Q: What chemical problem does this site pose for a binder?

A: The target, a small ubiquitin-related modifier 1-like protein from Pentapetalae, presents a strand edge beside a helix, with aromatic and charged side chains intermixed. A minibinder must satisfy backbone hydrogen bonds and cover greasy surfaces without stranding charges. All structures and outcomes here are model predictions, and real binding may differ.

Q: The target sequence is: MSASGERGNQEEEKPVANQGLYIELNVNDQWGNKVYFKMKRTGQLGTLLNAYCDRQSVDIKTIVFLFDGRLLRAHLTPDELDMKDGDAIDAMLQQIGGGFQFL

The starting binder is: ELEIRSGGGPNSPRGRVMRYLLYAIERAKRENPEKFRELLRLMLVVLREFEREDRAMERASFEEREEIARRFDRRFERLFERFERIEERYERAQ

Co-folded model of the target and the binder:
Amino acid sequence: MSASGERGNQEEEKPVANQGLYIELNVNDQWGNKVYFKMKRTGQLGTLLNAYCDRQSVDIKTIVFLFDGRLLRAHLTPDELDMKDGDAIDAMLQQIGGGFQFL
Amino acid sequence: ELEIRSGGGPNSPRGRVMRYLLYAIERAKRENPEKFRELLRLMLVVLREFEREDRAMERASFEEREEIARRFDRRFERLFERFERIEERYERAQ
Repeated sequence: MSASGERGNQEEEKPVANQGLYIELNVNDQWGNKVYFKMKRTGQLGTLLNAYCDRQSVDIKTIVFLFDGRLLRAHLTPDELDMKDGDAIDAMLQQIGGGFQFL
Repeated sequence: ELEIRSGGGPNSPRGRVMRYLLYAIERAKRENPEKFRELLRLMLVVLREFEREDRAMERASFEEREEIARRFDRRFERLFERFERIEERYERAQ
């Protein structure tokens, strides 16, 4: 009997390329709140941004959305931005008149 | 096509308690040291509840998150009631 061990050296385990039609994203605000979304990777992010504002009862014009520190363009898709499951979008309340105001 | 599970927002119970508490702390810092300290103690409780909710959401499946959000919303509503009692007490003392 051969006693030489087969080392089942694991190959580098990367997550299998996501074949799902959907991606999970979240939106974080400046008060530490999070809202979780699941959307198609080919859907326009504007849909997510509008849904966020509707659910939060806030005017989309008062919010700046960032991904990777850059302004998020509503016509782009998660695929076009190379987003991954669990990626976060930051929502920041835009100051008006030089003062902070609660909406 | 688009599914949403909320953990909060500025108008949710979680967001509201944070917004009101931050405003009140800032004013009390200048106006009433005892109120300021009491509000800070409440803020610590609120922040611990934020952390608990966040950990629960991280462990949860997407489908479980709405129920988690509802459970924590009730906790934040109770914390907001504590905030209101503090505000009322210090208003009467003046």

How do they meet?

A: Binder residues 2 to 8 run along the target's K34 to K38 strand, while binder helices cover the target's W31 and Y36. Every replacement is in the binder, and each variant is compared with the incumbent, the best design so far.

Q: Take S6R, Y23R and D54L. S6 rests on the target's R55, while Y23 grazes target F102 and D54 target K34. What happens?

A: Computed binding goes down, with no reliable pose. An arginine beside target R55 may be repelled, but the replacements cannot be separated.

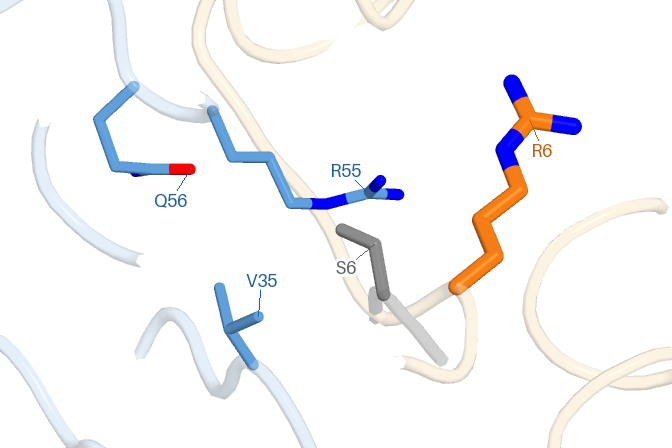
S6R near target V35, R55 and Q56, with the old side chain gray, the new one orange and target residues blue. Dashes in these pictures mark polar contacts in a single prediction; the text counts only contacts that most of the models share.

Q: What about D54N with R70E? D54 skims target K34, and R70 has no lasting contact.

A: Predicted affinity decreases. The placement is uncertain, so contacts offer no explanation.

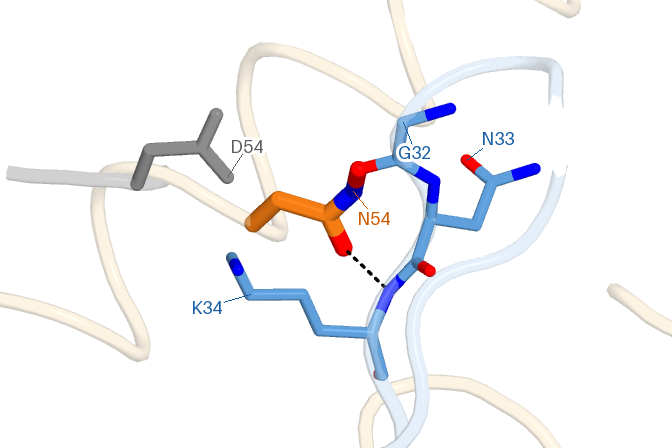
D54N beside target G32, N33 and K34.

Q: And S6G with F50K? S6 lies against target R55, and F50 brushes target W31 and G32.

A: Computed binding goes up, making this the incumbent. G6 hydrogen-bonds through its backbone to target R55, and K50 bonds to the target's G32 backbone, although binder G8 loses its backbone bond to target K34. Glycine's flexibility and lysine's long polar reach may both help.

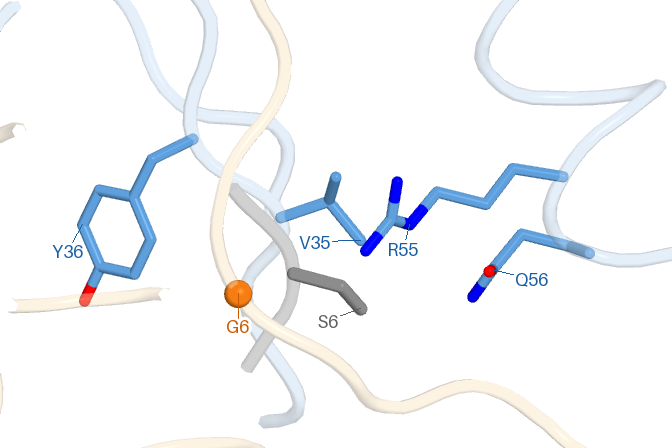
S6G among target V35, Y36, R55 and Q56.

Q: Consider E3R, R14E and F62G. E3 pairs backbones with target K38, R14 touches target N33, and F62 covers target E24, Y36, F37 and K38.

A: Predicted affinity decreases sharply, and no dependable pose emerges. Removing the phenyl ring plausibly empties a broad contact, though either charge reversal could contribute.

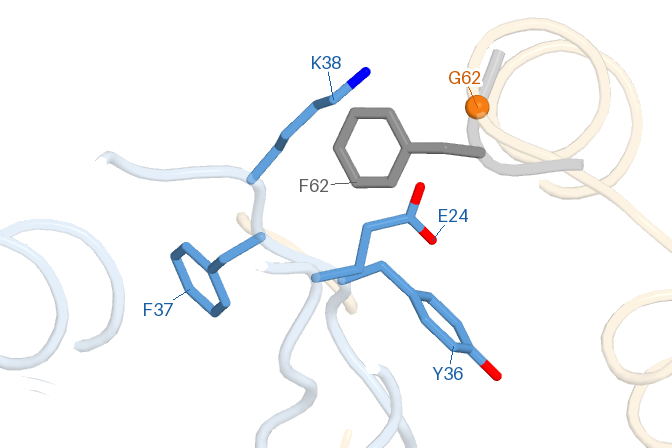
F62G laid onto the earlier design's pose, with target E24, Y36, F37 and K38.

Q: What does R5Y do alone? R5 shares a backbone hydrogen bond with target Y36.

A: It is far inferior by the score, with an uncertain pose. Tyrosine could make the same backbone bond, so arginine's charge or flexibility probably matters.

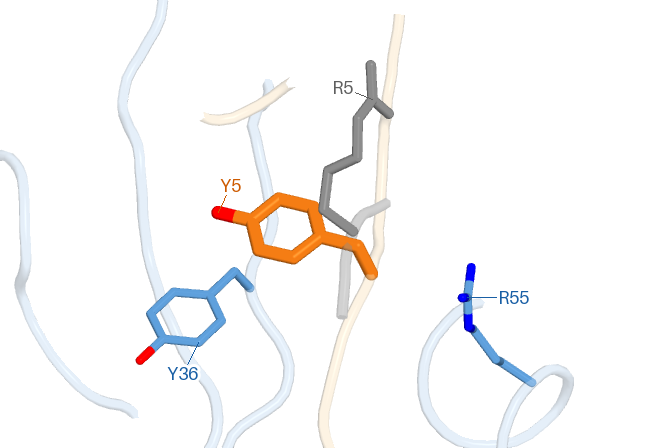
R5Y near target Y36 and R55.

Q: How does R65Q fare, with R65 leaning on target Y36?

A: Computed binding goes down, and the binder cannot be placed confidently. Glutamine's polar amide may cover the ring less well.

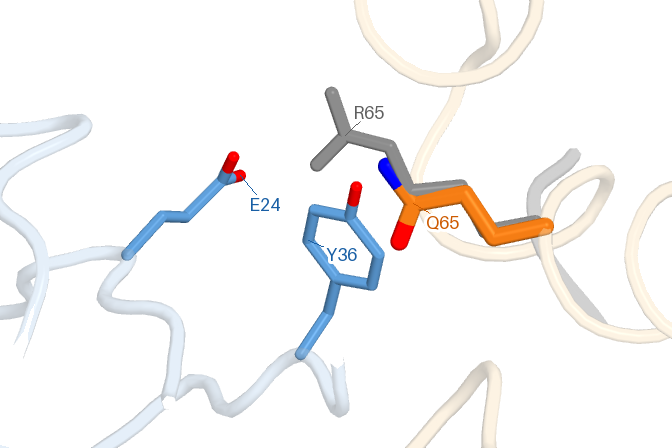
R65Q beside target E24 and Y36.

Q: Take E3A and G6D. E3 lies along target K38, and G6's backbone bonds to target R55.

A: Predicted affinity decreases, without a trustworthy pose. Alanine gives up a charge complementary to target K38, and aspartate may restrict the loop; either could be responsible.

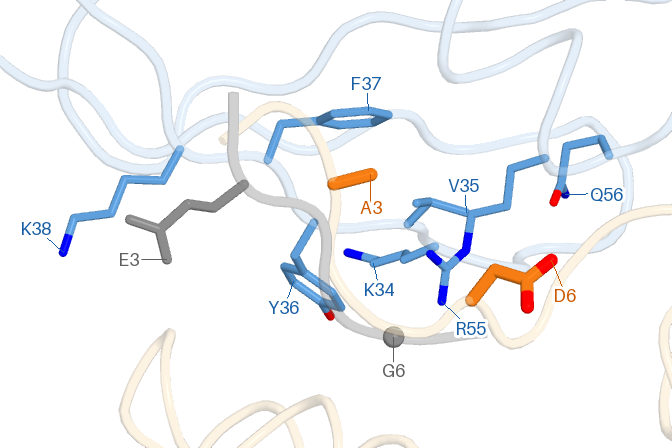
G6D and E3A laid onto the earlier design's pose, with target K34 to K38, R55 and Q56.

Q: What about I4Q with R14A? I4 nestles against target F37 and R55, and R14 against target N33.

A: Computed binding goes down steeply, leaving the pose unresolved. A polar amide is probably unwelcome against target F37, but R14's truncation may share the cost.

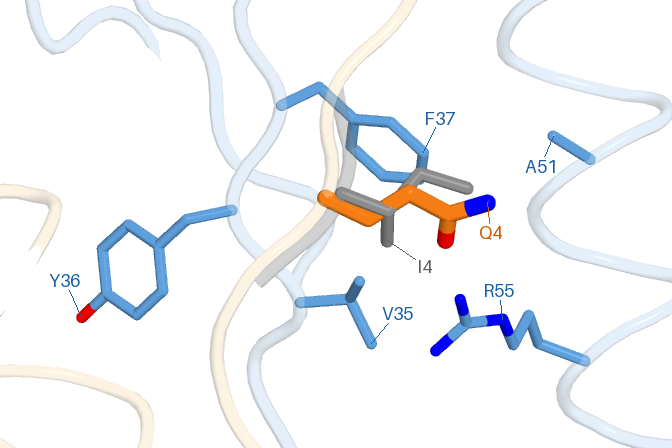
I4Q among target V35, Y36, F37, A51 and R55.

Q: And E3D with R65G, where the old residues meet target K38 and Y36 respectively?

A: The pair is inferior by the score and has no reliable placement. Both side chains shorten, perhaps falling short of their partners.

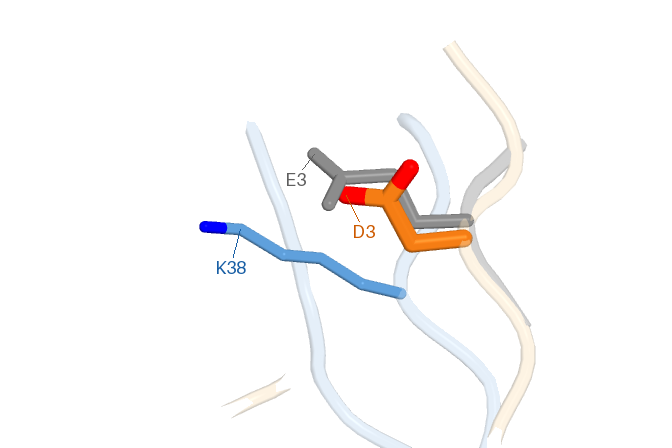
E3D beside target K38.

Q: Consider M18R, D54N and R65V. In the incumbent, M18 and D54 lack steady contacts, and R65 rests on target Y36.

A: Predicted affinity increases, and all three enter the incumbent. R18 forms a salt bridge with target D29 and lies on target W31. N54 bonds to the target's G32 backbone and touches target K34, V65 keeps the ring contact, and binder P10 reaches target S57. D54N also appeared in a losing pair, so its companions seem to matter.

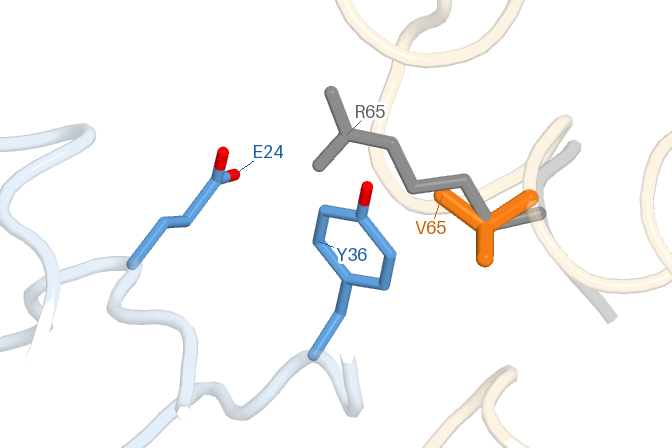
R65V beside target E24 and Y36.

Q: What follows from V65A, given that V65 sits on target Y36?

A: Computed binding goes down a long way. A65 still touches the ring, but binder G8, P10 and N54 lose contacts, while R14 and R18 find new ones. Valine's extra bulk may hold the wider interface in position.

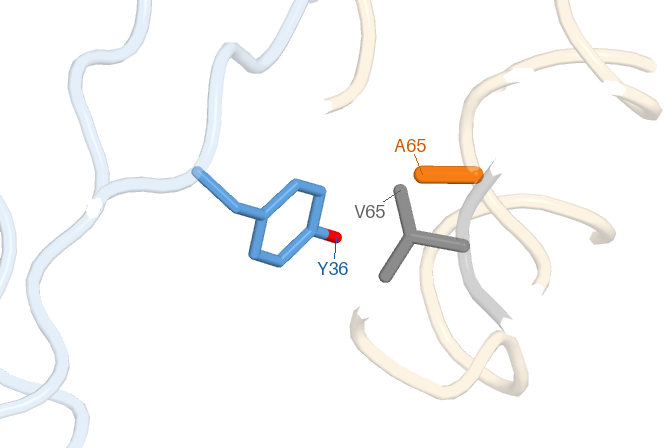
V65A against target Y36.

Q: Take G6Y, G7P and N54D. G6 hydrogen-bonds to target R55, G7 to target N33 and K34, and N54 to target G32.

A: This variant is much inferior by the score, with no credible pose. Proline lacks a backbone NH, tyrosine may crowd the loop, and aspartate cannot donate asparagine's hydrogen bond. Any might be costly.

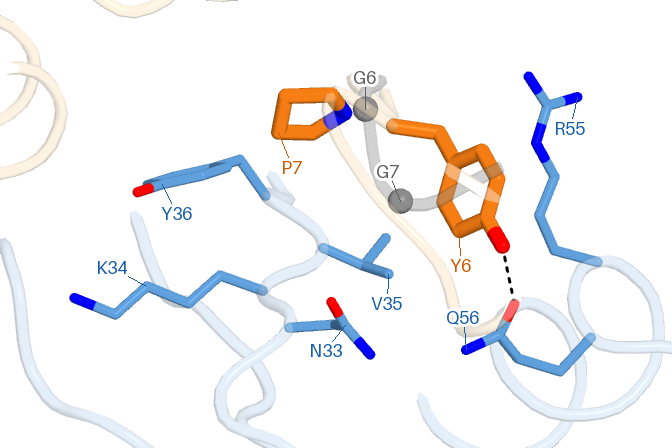
G6Y and G7P near target N33 to Y36, R55 and Q56.

Q: What about L47F, N54E and M57F? L47 grazes target W31, N54 meets target G32 and K34, and M57 touches target Y36.

A: Predicted affinity decreases greatly, and the placement is doubtful. The added rings may overfill the interface, while glutamate removes a hydrogen-bond donor.

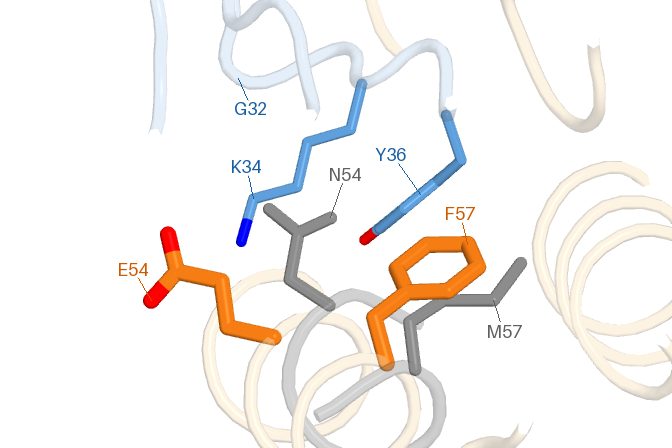
N54E and M57F near target G32, K34 and Y36.

Q: And G15N, at a helix position with no steady target contact?

A: Computed binding goes up greatly, giving a new incumbent. N15 only brushes target N33 and Q56, and binder K50 stops packing against target N33. These contacts hardly explain the gain; replacing glycine may steady the helix.

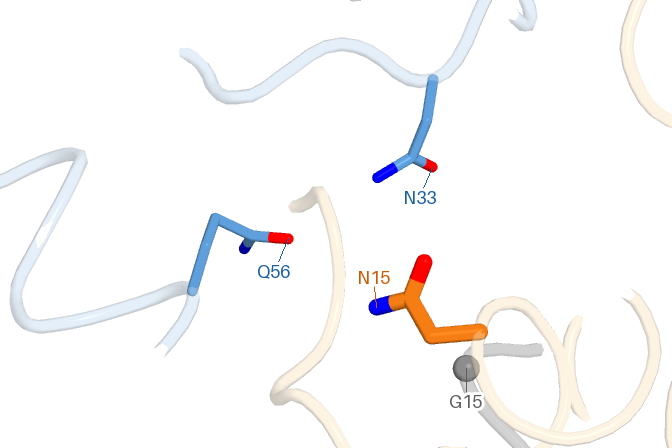
G15N near target N33 and Q56.

Q: Consider R14Y with A56E. R14 hydrogen-bonds to target N33, and A56 has no regular partner.

A: Predicted affinity is essentially unchanged, so the incumbent stays. Y14 bonds to the target's W31 backbone, and binder N15 to target N33; E56 gains no partner. Binder G7, G8 and R18 each lose a polar contact, perhaps cancelling the gains.

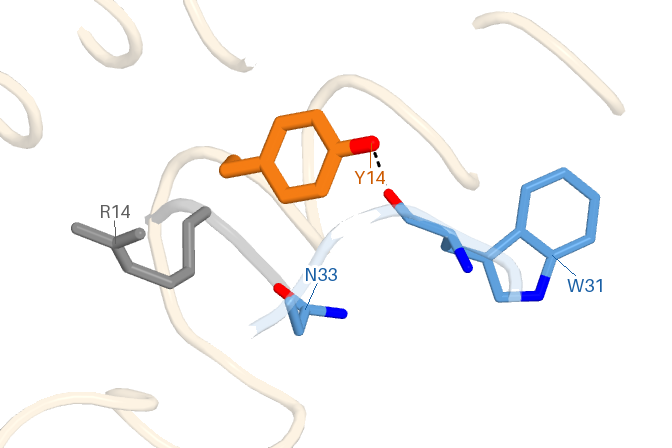
R14Y beside target W31 and N33.

Q: How about E1D with E34A? E1 skims target Y22 and K38 to K40, while the binder's E34 makes no stable contact.

A: Computed binding holds level, and neither is kept. Their contacts stay the same, suggesting both positions are peripheral.

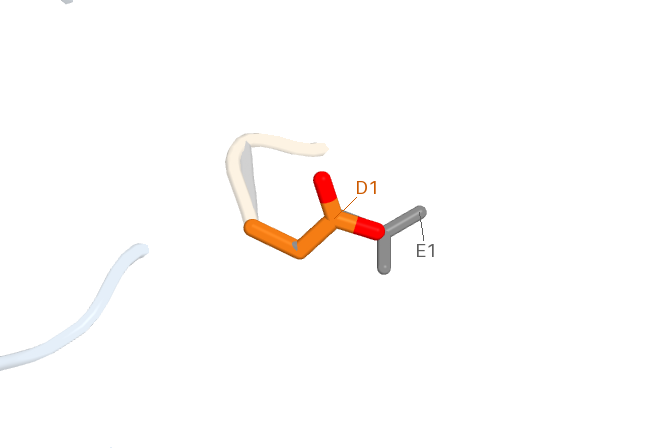
E1D, with no target residue close enough to draw.

Q: What does V65R do, restoring arginine where valine meets target Y36?

A: It is inferior by the score. R65 touches the ring and forms a salt bridge with target E24, but binder R18 loses its bridge to target D29. Valine's compact shape seems to suit this arrangement better.

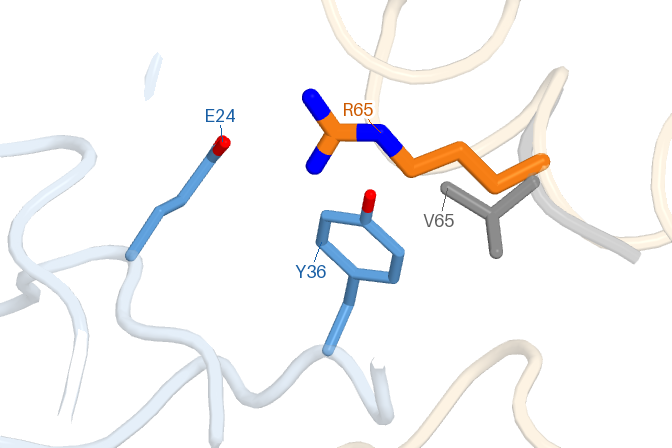
V65R beside target E24 and Y36.

Q: And L21A, where L21 has no persistent target contact?

A: Predicted affinity decreases. A21 makes none either; binder M43 reaches target W31, while binder G8 and R18 lose their bonds to target Q56 and D29. Leucine may support the binder's own packing.

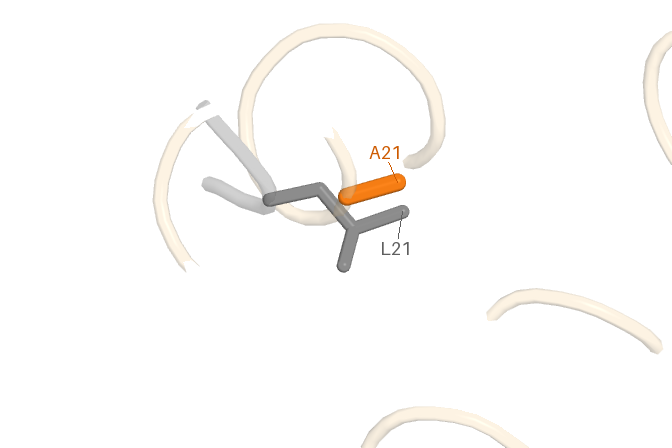
L21A, with no target residue close enough to draw.

Q: Which design is best overall?

A: The incumbent carrying S6G, G15N, M18R, F50K, D54N and R65V. It is far superior to the start by the score, with a confidently predicted interface.

Its sequence is: ELEIRGGGGPNSPRNRVRRYLLYAIERAKRENPEKFRELLRLMLVVLREKERENRAMERASFEEVEEIARRFDRRFERLFERFERIEERYERAQ

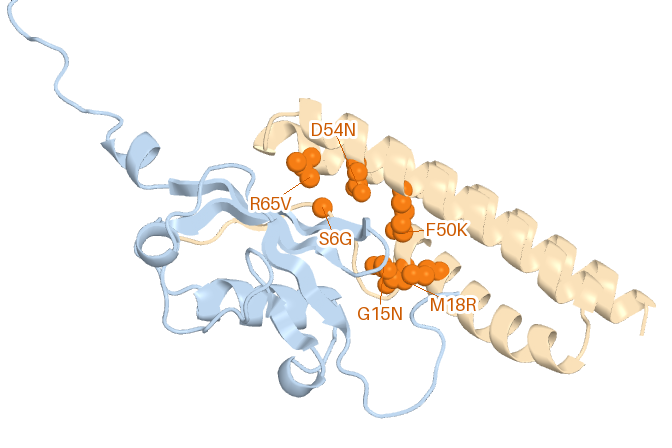
The final complex, with the target pale blue, the binder pale orange and side chains that differ from the start as orange spheres.

Q: What does this target want from a binder?

A: The predictions favor an extended segment paired with the target's strand: hydrophobic L2 and I4 against target F37, E3 beside target K38, arginine at 5, and glycines at 6 to 8 offering backbone bonds to target N33, K34, R55 and Q56.

They also favor hydrophobic cover for target Y36 from binder M57, F62 and V65, with valine preferred to alanine or arginine. Binder L22, L47 and R18 surround target W31, with R18 also pairing with target D29. Hydrogen-bond donors at binder 14, 50 and 54 meet target G32 and N33. Asparagine at 15 and leucine at 21 appear to help indirectly.

The clearest things to avoid are tyrosine at 5 and alanine at 21 or 65. Bulk, charge or proline in the glycine loop, a polar residue at 4, an acid at 54 and loss of the ring at 62 also look unfavorable, though each comes only alongside other replacements.